Researcher: This site on ApaG from Sinorhizobium fredii is mostly β-strand, mixing nonpolar patches with charged side chains and exposed backbone. How can a nanobody cover the former while satisfying the latter?

The target sequence is MYRALTRDIEVTVEPYYLEEQSDPDDSRYVWGYRIVISNHSEIAVRLMTRYWHITDENGQVDEVSGPGVIGEQPLLNPGDTYEYSSGCPLDTPSGVMFGHYSMEAEDGETFNVAIPAFSLDSPGLVRTLN

The starting nanobody is QVQLVESGGGLVQPGGSLRLSCAASGFSFVIFAMNWVRQPPGKGLEWVSGIGGLDGRTTYADSVEGRFTIIRDNDKKMVYLQMTSLKTEDTAVYYCAREGYGGSSSSSGGFQVEGQGTQVTVSS

Predicted complex (target, then binder):
Amino acid sequence: MYRALTRDIEVTVEPYYLEEQSDPDDSRYVWGYRIVISNHSEIAVRLMTRYWHITDENGQVDEVSGPGVIGEQPLLNPGDTYEYSSGCPLDTPSGVMFGHYSMEAEDGETFNVAIPAFSLDSPGLVRTLN
Amino acid sequence: QVQLVESGGGLVQPGGSLRLSCAASGFSFVIFAMNWVRQPPGKGLEWVSGIGGLDGRTTYADSVEGRFTIIRDNDKKMVYLQMTSLKTEDTAVYYCAREGYGGSSSSSGGFQVEGQGTQVTVSS
């Protein structure tokens, strides 16, 4: 579980490897990730855009940006949470993602809410079980 | 290569129904949100509906909610748009679009439109 807090807006990320969608023999590695955004602040904010920075093992960088989440720009009132899942394919067995959401506060101010950097790891890596 | 092929458009009368299809290939279909966007005559792209990959979450523009249903079939790598109660203002070229990494897009400007689209004409 990875976590970041920006102006009392919390973003948590849970990545997981999708073995059935992956084919290491064809250099195809796929992860899902579940994101929870929680507004602990006293102001309403609207998620306007998202940005991702994705790096594979070879140092190849892919940057993705776009409006909203699944066709929506959700409004988060104080105390609201918003959860969604998506995924990331890589040509390498590991990588790193991070990014931000651009939020608009009720007074029209825009600011970025950090998405914590998280690792994408596959079963070919050494893992520690709890 | 990402390929998206739309079909199922046609000429229908107001109040009629159509089902649009989108065949997807060249990417890990199940993890990406898919969207329908449309371009009315002489206008820019307009988002219609979206469906999440892993969570299956559906979303609709206010103008189509209650009349359109987005469906995906992960086994066949297909996205459908079931349209009912069609109105003349639904006349447009309809495109399916894949989201980028990390989430879906909510505006027509952020979508990766790859196909030729399919024409829907609602006229008496």

Modeller: All structures and outcomes here are computed, by comparing predicted interfaces, rather than measured. Numbering runs sequentially along each chain, without an antibody scheme. Mutated residues always belong to the binder, and their contact partners to the target.

Researcher: What about p.Arg57Lys + p.Gly100Pro? Arg57 rests on target Ile70 and Tyr82, salt-bridges Glu72, and hydrogen-bonds to Tyr82 and the Glu83 backbone. Gly100 grazes Val64.

Modeller: The prediction is about level, so the parent sequence stays. The pose shifts, and Lys57 keeps only the packing. A new salt bridge from binder Glu99 to target Arg50 may offset the lost bonds.

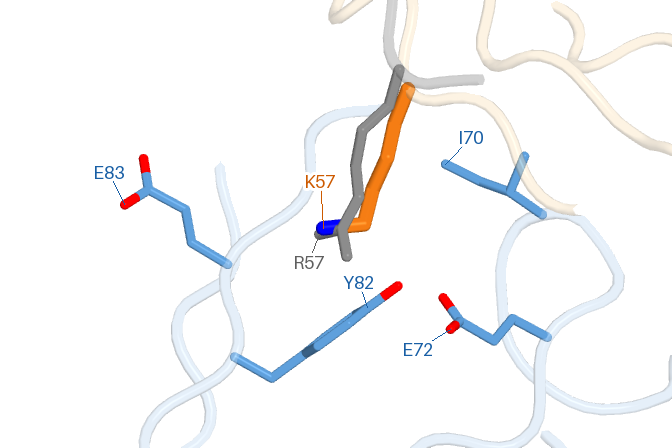
The p.Arg57Lys site, with the old side chain gray, the new one orange, and target Ile70, Glu72, Tyr82 and Glu83 blue. The close-ups each come from a single predicted structure, whose polar contacts are dashed; only those that persist from model to model count as bonds in the text.

Researcher: And p.Val30Ile + p.Tyr101Asn + p.Gly102His? Val30 touches target Gln21, Tyr101 covers Ile54, Asp62, Val64, Cys88 and Pro89, and the Gly102 backbone bonds to Tyr33.

Modeller: The modelled interaction hardly changes, and nothing is kept. In a shifted pose, Ile30 still meets Gln21, Asn101 bonds to the Gly87 backbone, and His102 engages Asp62 and Pro89, perhaps substituting for the tyrosine.

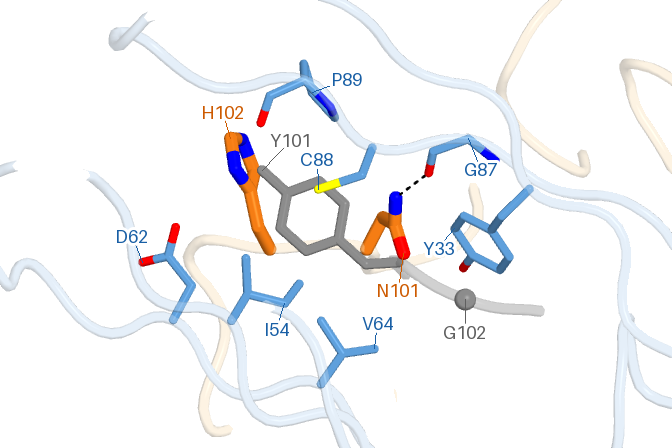
Mutations p.Tyr101Asn + p.Gly102His beside target Asp62, Gly87 and Pro89.

Researcher: What does p.Ser28Ile + p.Gly109Leu do? Ser28 brushes target Gln21, Arg28 and Val30, while Gly109 has no lasting partner.

Modeller: This design comes out ahead in the prediction and becomes the parent sequence. Ile28 lies against target Arg28, and Leu109 skims Pro67. Added nonpolar contact may help, though neither mutation is isolated.

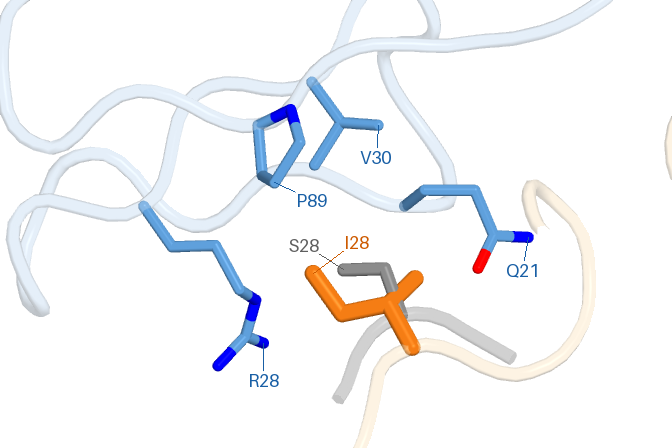
Mutation p.Ser28Ile near target Gln21, Arg28 and Val30.

Researcher: Consider p.Ile28Glu + p.Thr59His + p.Leu109Ile. Ile28 and Leu109 sit as just described; Thr59 touches target Glu72 and hydrogen-bonds to the Ile70 backbone.

Modeller: It is predicted to bind far worse and is dropped. No reliable binding arrangement emerges, so contacts cannot explain the loss.

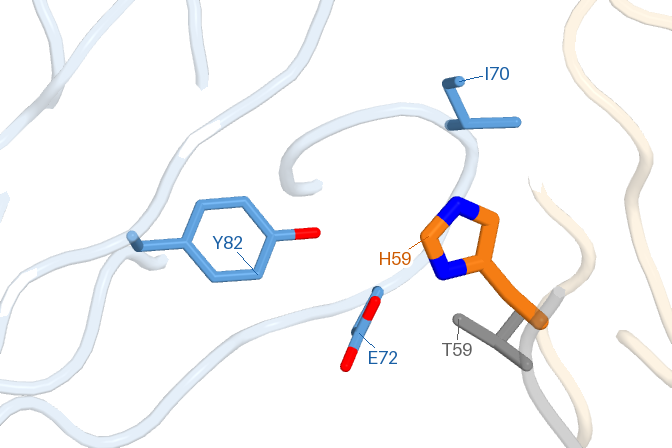
Mutation p.Thr59His with target Ile70, Glu72 and Tyr82.

Researcher: How about p.Arg57Lys + p.Gly100Pro + p.Tyr101Asn + p.Gly103Ser? Here Arg57 engages target Ile70, Glu72 and Tyr82, Tyr101 touches Pro89, and neither glycine holds a contact.

Modeller: The predicted effect is positive, and all four carry forward. Lys57 retains the packing on Ile70 and Tyr82, the Pro100 backbone bonds to Arg50, and Asn101 and Ser103 make only glancing contact. Proline may steady the loop, but the credit cannot be divided.

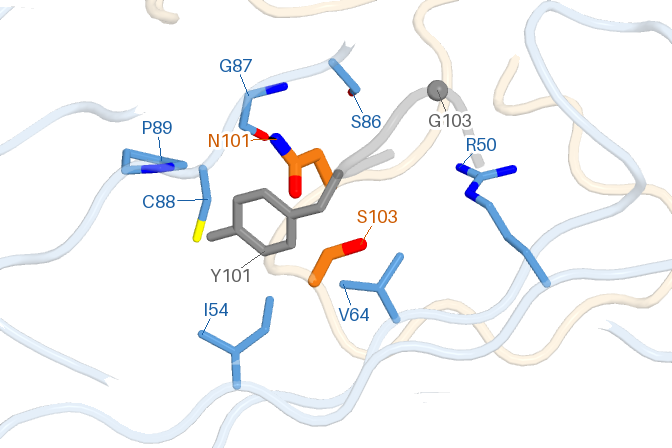
Mutations p.Tyr101Asn + p.Gly103Ser near target Val64, Gly87 and Pro89.

Researcher: And p.Asn35Ser + p.Asn101Leu + p.Ser105Tyr + p.Leu109Lys? The old contacts are faint: Asn35 with target Ile70 and Gly71, Asn101 with Val64, Gly87 and Pro89, and Leu109 with Pro67. Ser105 has none that persist.

Modeller: The modelled interaction gets weaker, so the parent sequence stands. Tyr105 reaches Val69, Ile70, Gly71 and Ser86, and Leu101 meets Pro89. However, the pose moves and binder Ile31, Trp47 and Leu54 each lose packing, which may outweigh those gains.

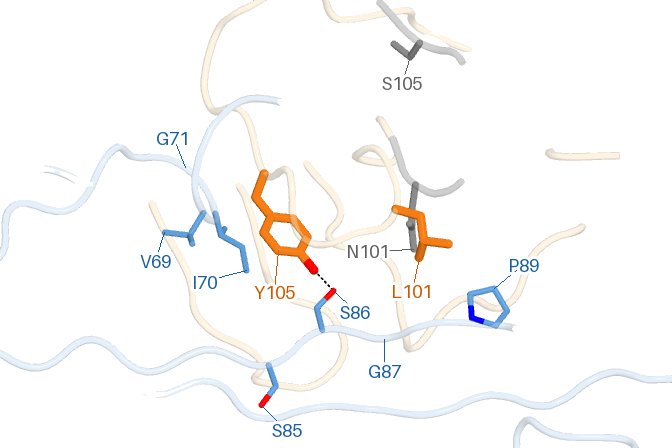
Mutations p.Asn101Leu + p.Ser105Tyr near target Ile70, Gly71 and Pro89, with the old binder overlaid on the new pose.

Researcher: What happens with p.Phe32Tyr + p.Gly102His + p.Gln112Asp? Of these, only Gly102 reaches the target, lightly, at Asp62 and Val64.

Modeller: It comes out slightly ahead in the prediction and is adopted. His102 nestles against Ile54, Asp62, Cys88 and Pro89, hydrogen-bonding to Asp62 and the Pro89 backbone. Its polar ring plausibly suits this mixed patch, although Tyr32, grazing Pro89, or the unengaged Asp112 could contribute.

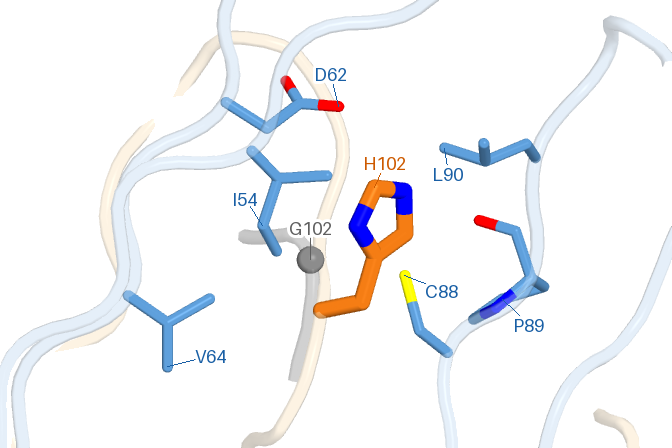
Mutation p.Gly102His among target Ile54, Asp62, Cys88 and Pro89.

Researcher: Take p.Asn101Met + p.Ser108Gln + p.Gly110Trp. Asn101 now bonds to target Ser86 and the Gly87 backbone, Ser108 is free, and Gly110 skims Pro67.

Modeller: This set is predicted to destabilize the complex and is discarded. Trp110 covers Thr49, Gly66 and Pro67, while Met101 rests on Gly87. Losing the asparagine's hydrogen bonds may cost more than this packing returns.

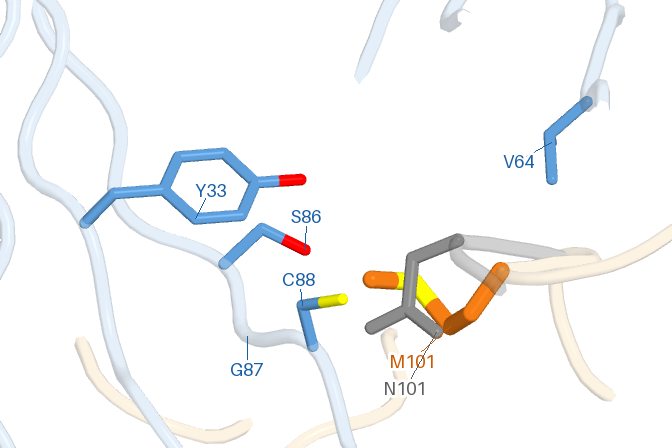
Mutation p.Asn101Met beside target Ser86 and Gly87.

Researcher: What about p.Val30Ile alone, where valine touches target Gln21?

Modeller: It is predicted to bind better and joins the parent sequence. Ile30 keeps the same partner, while binder Glu99 gains a bond to the target Gly71 backbone and binder Pro100 meets Val64. The benefit may therefore be partly indirect.

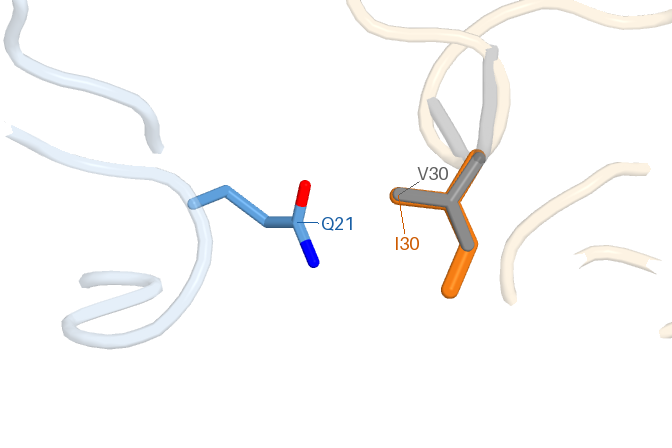
Mutation p.Val30Ile beside target Gln21.

Researcher: And p.Tyr32Phe + p.Ser108Val? Tyr32 just reaches target Pro89, and Ser108 has no regular partner.

Modeller: The predicted effect is strongly negative, so neither is kept. Neither new residue holds a contact, but binder Glu99 loses its bonds to the Ile70 and Gly71 backbone, and binder Ile28 leaves target Arg28 for Pro89. The local contacts do not explain so large a drop.

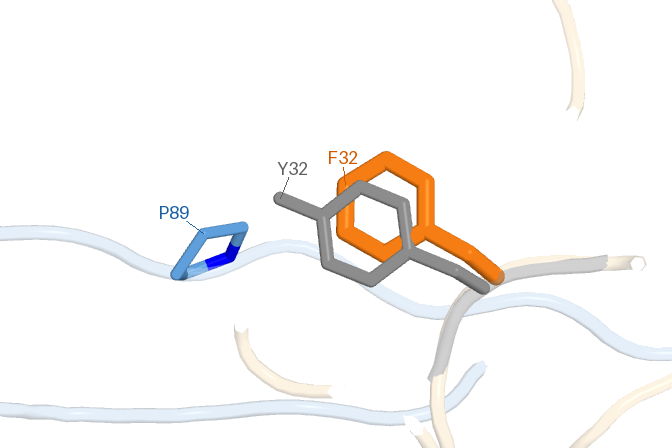
Mutation p.Tyr32Phe near target Pro89.

Researcher: How does p.Ile28Trp + p.Gly52Glu + p.Asn101Phe + p.His102Gly fare? Ile28 touches target Gln21 and Arg28, Gly52 grazes Ile70, Asn101 bonds to Gly87, and His102 rests on Pro89.

Modeller: It falls far behind in the prediction and is set aside. There is no trustworthy pose from which to assign a cause.

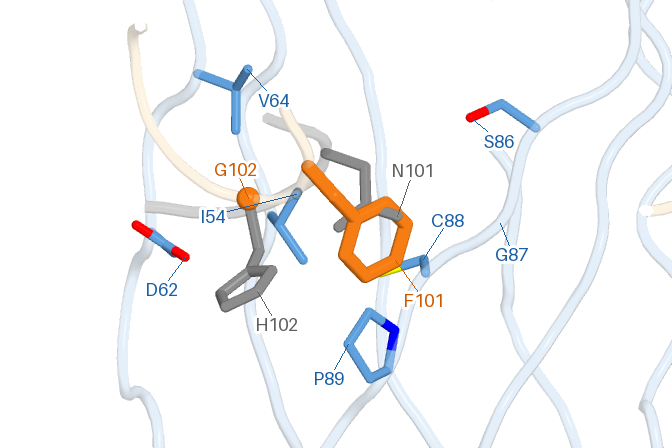
Mutations p.Asn101Phe + p.His102Gly with target Asp62, Gly87 and Pro89.

Researcher: Consider p.Pro100Ala + p.Asn101His + p.Ser106Arg + p.Ser108Val. Pro100 bonds to target Arg50 and touches Val64, Asn101 bonds to Gly87, and both serines are unengaged.

Modeller: The modelled interaction gets much weaker, and the parent sequence remains. Ala100 keeps the backbone bond and His101 meets Val64, but binder Glu99 again loses its bonds to Ile70 and Gly71. The loop may be rearranging.

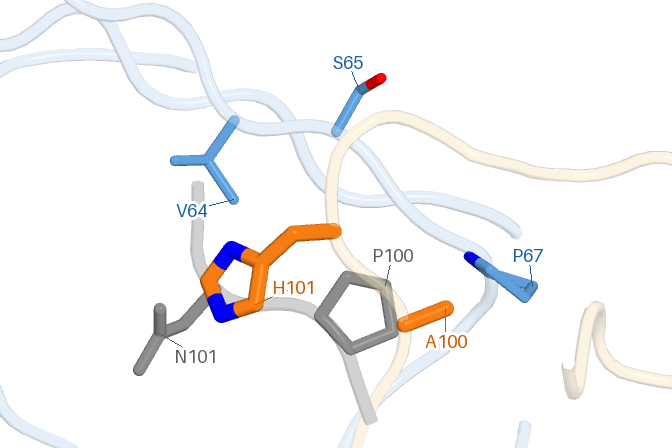
Mutations p.Pro100Ala + p.Asn101His near target Val64, Ser65 and Pro67, with the old binder overlaid on the new pose.

Researcher: What of p.Tyr32Val + p.Pro100Tyr + p.Leu109Tyr? Pro100 has those same partners, while Tyr32 and Leu109 brush target Pro89 and Pro67, respectively.

Modeller: This design is predicted to bind worse and is not retained. Tyr109 covers Thr49, Gly66 and Pro67, but Tyr100 lacks the Arg50 bond and Val32 has no stable contact. Removing proline may loosen a useful loop shape.

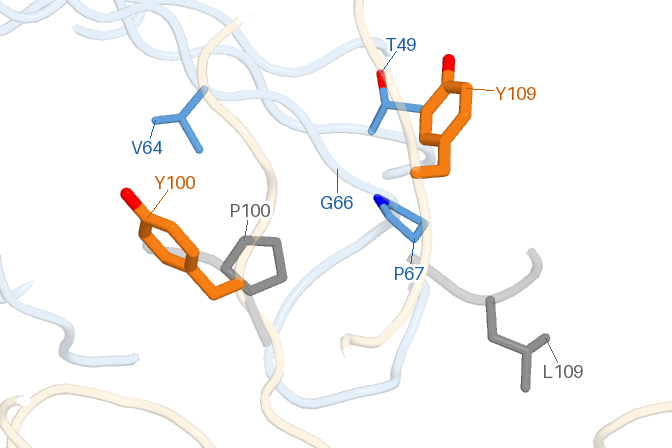
Mutations p.Pro100Tyr + p.Leu109Tyr near target Thr49, Val64 and Pro67, with the old binder overlaid on the new pose.

Researcher: And p.Leu54Gln? The leucine lies against target Leu18 and Ser86.

Modeller: The predicted effect is roughly neutral, so leucine stays. Gln54 hydrogen-bonds to Tyr16 and the Ser86 backbone, while binder Glu99 loses its salt bridge to Arg50. Gains and losses may cancel.

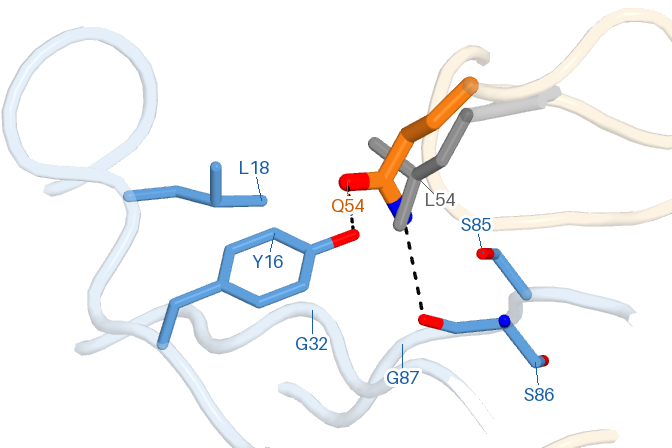
Mutation p.Leu54Gln among target Tyr16, Leu18 and Ser86.

Researcher: What about p.Asp55Leu + p.Asn101Ile? Asp55 touches target Ser85 and Asn101 touches Gly87, each hydrogen-bonding to the backbone.

Modeller: The pair is predicted to stabilize the complex and is kept. Leu55 leans on Glu83 and Tyr84, Ile101 on Pro89, and binder Ser104 gains a bond to the Ser65 backbone. Here packing seems to repay the lost bonds, though other designs with a nonpolar residue at 101 fall behind, so context probably matters.

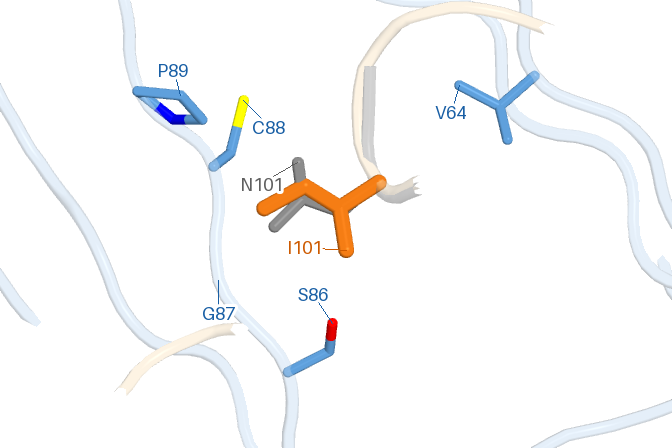
Mutation p.Asn101Ile near target Gly87 and Pro89.

Researcher: And p.Gly52Val, where glycine only skims target Ile70?

Modeller: It comes out far behind in the prediction, so glycine stays. Val52 presses on Ile70, but binder Ile28, Trp47 and Leu54 lose contact with target Gln21, Glu72 and Leu18, respectively. The added bulk probably disturbs how the binder sits.

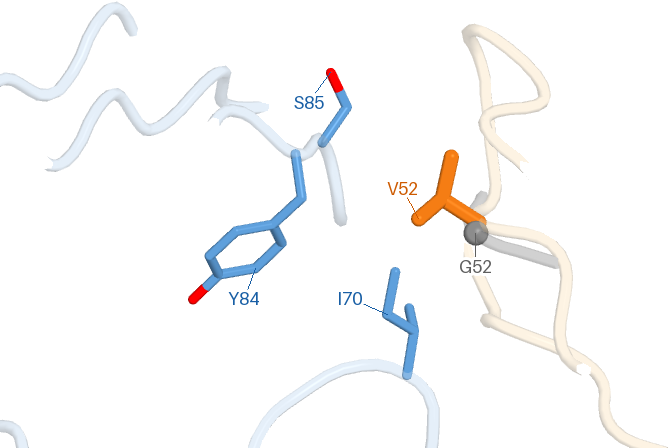
Mutation p.Gly52Val beside target Ile70, Tyr84 and Ser85.

Researcher: Which design is best overall?

Modeller: It carries p.Ser28Ile + p.Val30Ile + p.Phe32Tyr + p.Asp55Leu + p.Arg57Lys + p.Gly100Pro + p.Tyr101Ile + p.Gly102His + p.Gly103Ser + p.Gly109Leu + p.Gln112Asp. It is predicted to bind far better than the start, with a confidently modelled interface.

Its sequence is QVQLVESGGGLVQPGGSLRLSCAASGFIFIIYAMNWVRQPPGKGLEWVSGIGGLLGKTTYADSVEGRFTIIRDNDKKMVYLQMTSLKTEDTAVYYCAREPIHSSSSSSLGFDVEGQGTQVTVSS

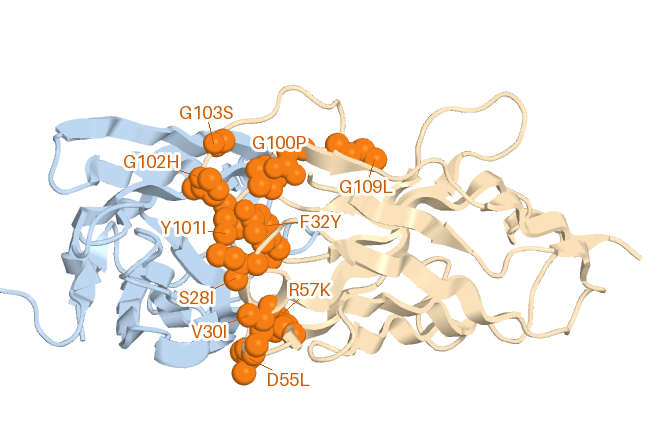
The whole final complex, with the target pale blue, the binder pale orange, and side chains that differ from the start as orange spheres.

Researcher: So what does this target want from a binder?

Modeller: The predictions favor aliphatic packing spread across the site: binder Ile28 and Ile30 at target Gln21, Ile31 and Ile101 at Pro89, and Leu55 at Glu83 and Tyr84. Binder His102 also meets Pro89, while Trp47, Lys57 and Thr59 hold the target's Ile70 to Glu72 loop. Binder position 54 accepts leucine or glutamine.

They also favor polar anchors: binder Glu99 paired with target Arg50 and the Ile70 and Gly71 backbone, the Pro100 backbone bonded to Arg50, and Ser104 along the Glu63 and Ser65 backbone. Among the gains, only Ile30 is isolated; the other mutations are supported as groups.

The predictions argue for keeping glycine at binder position 52 and, less directly, Tyr32 and Pro100. They disfavor the combinations that put large aromatics at 105, 109 or 110, even though those rings find new contacts. Extra packing appears worthwhile only when the rest of the interface stays seated.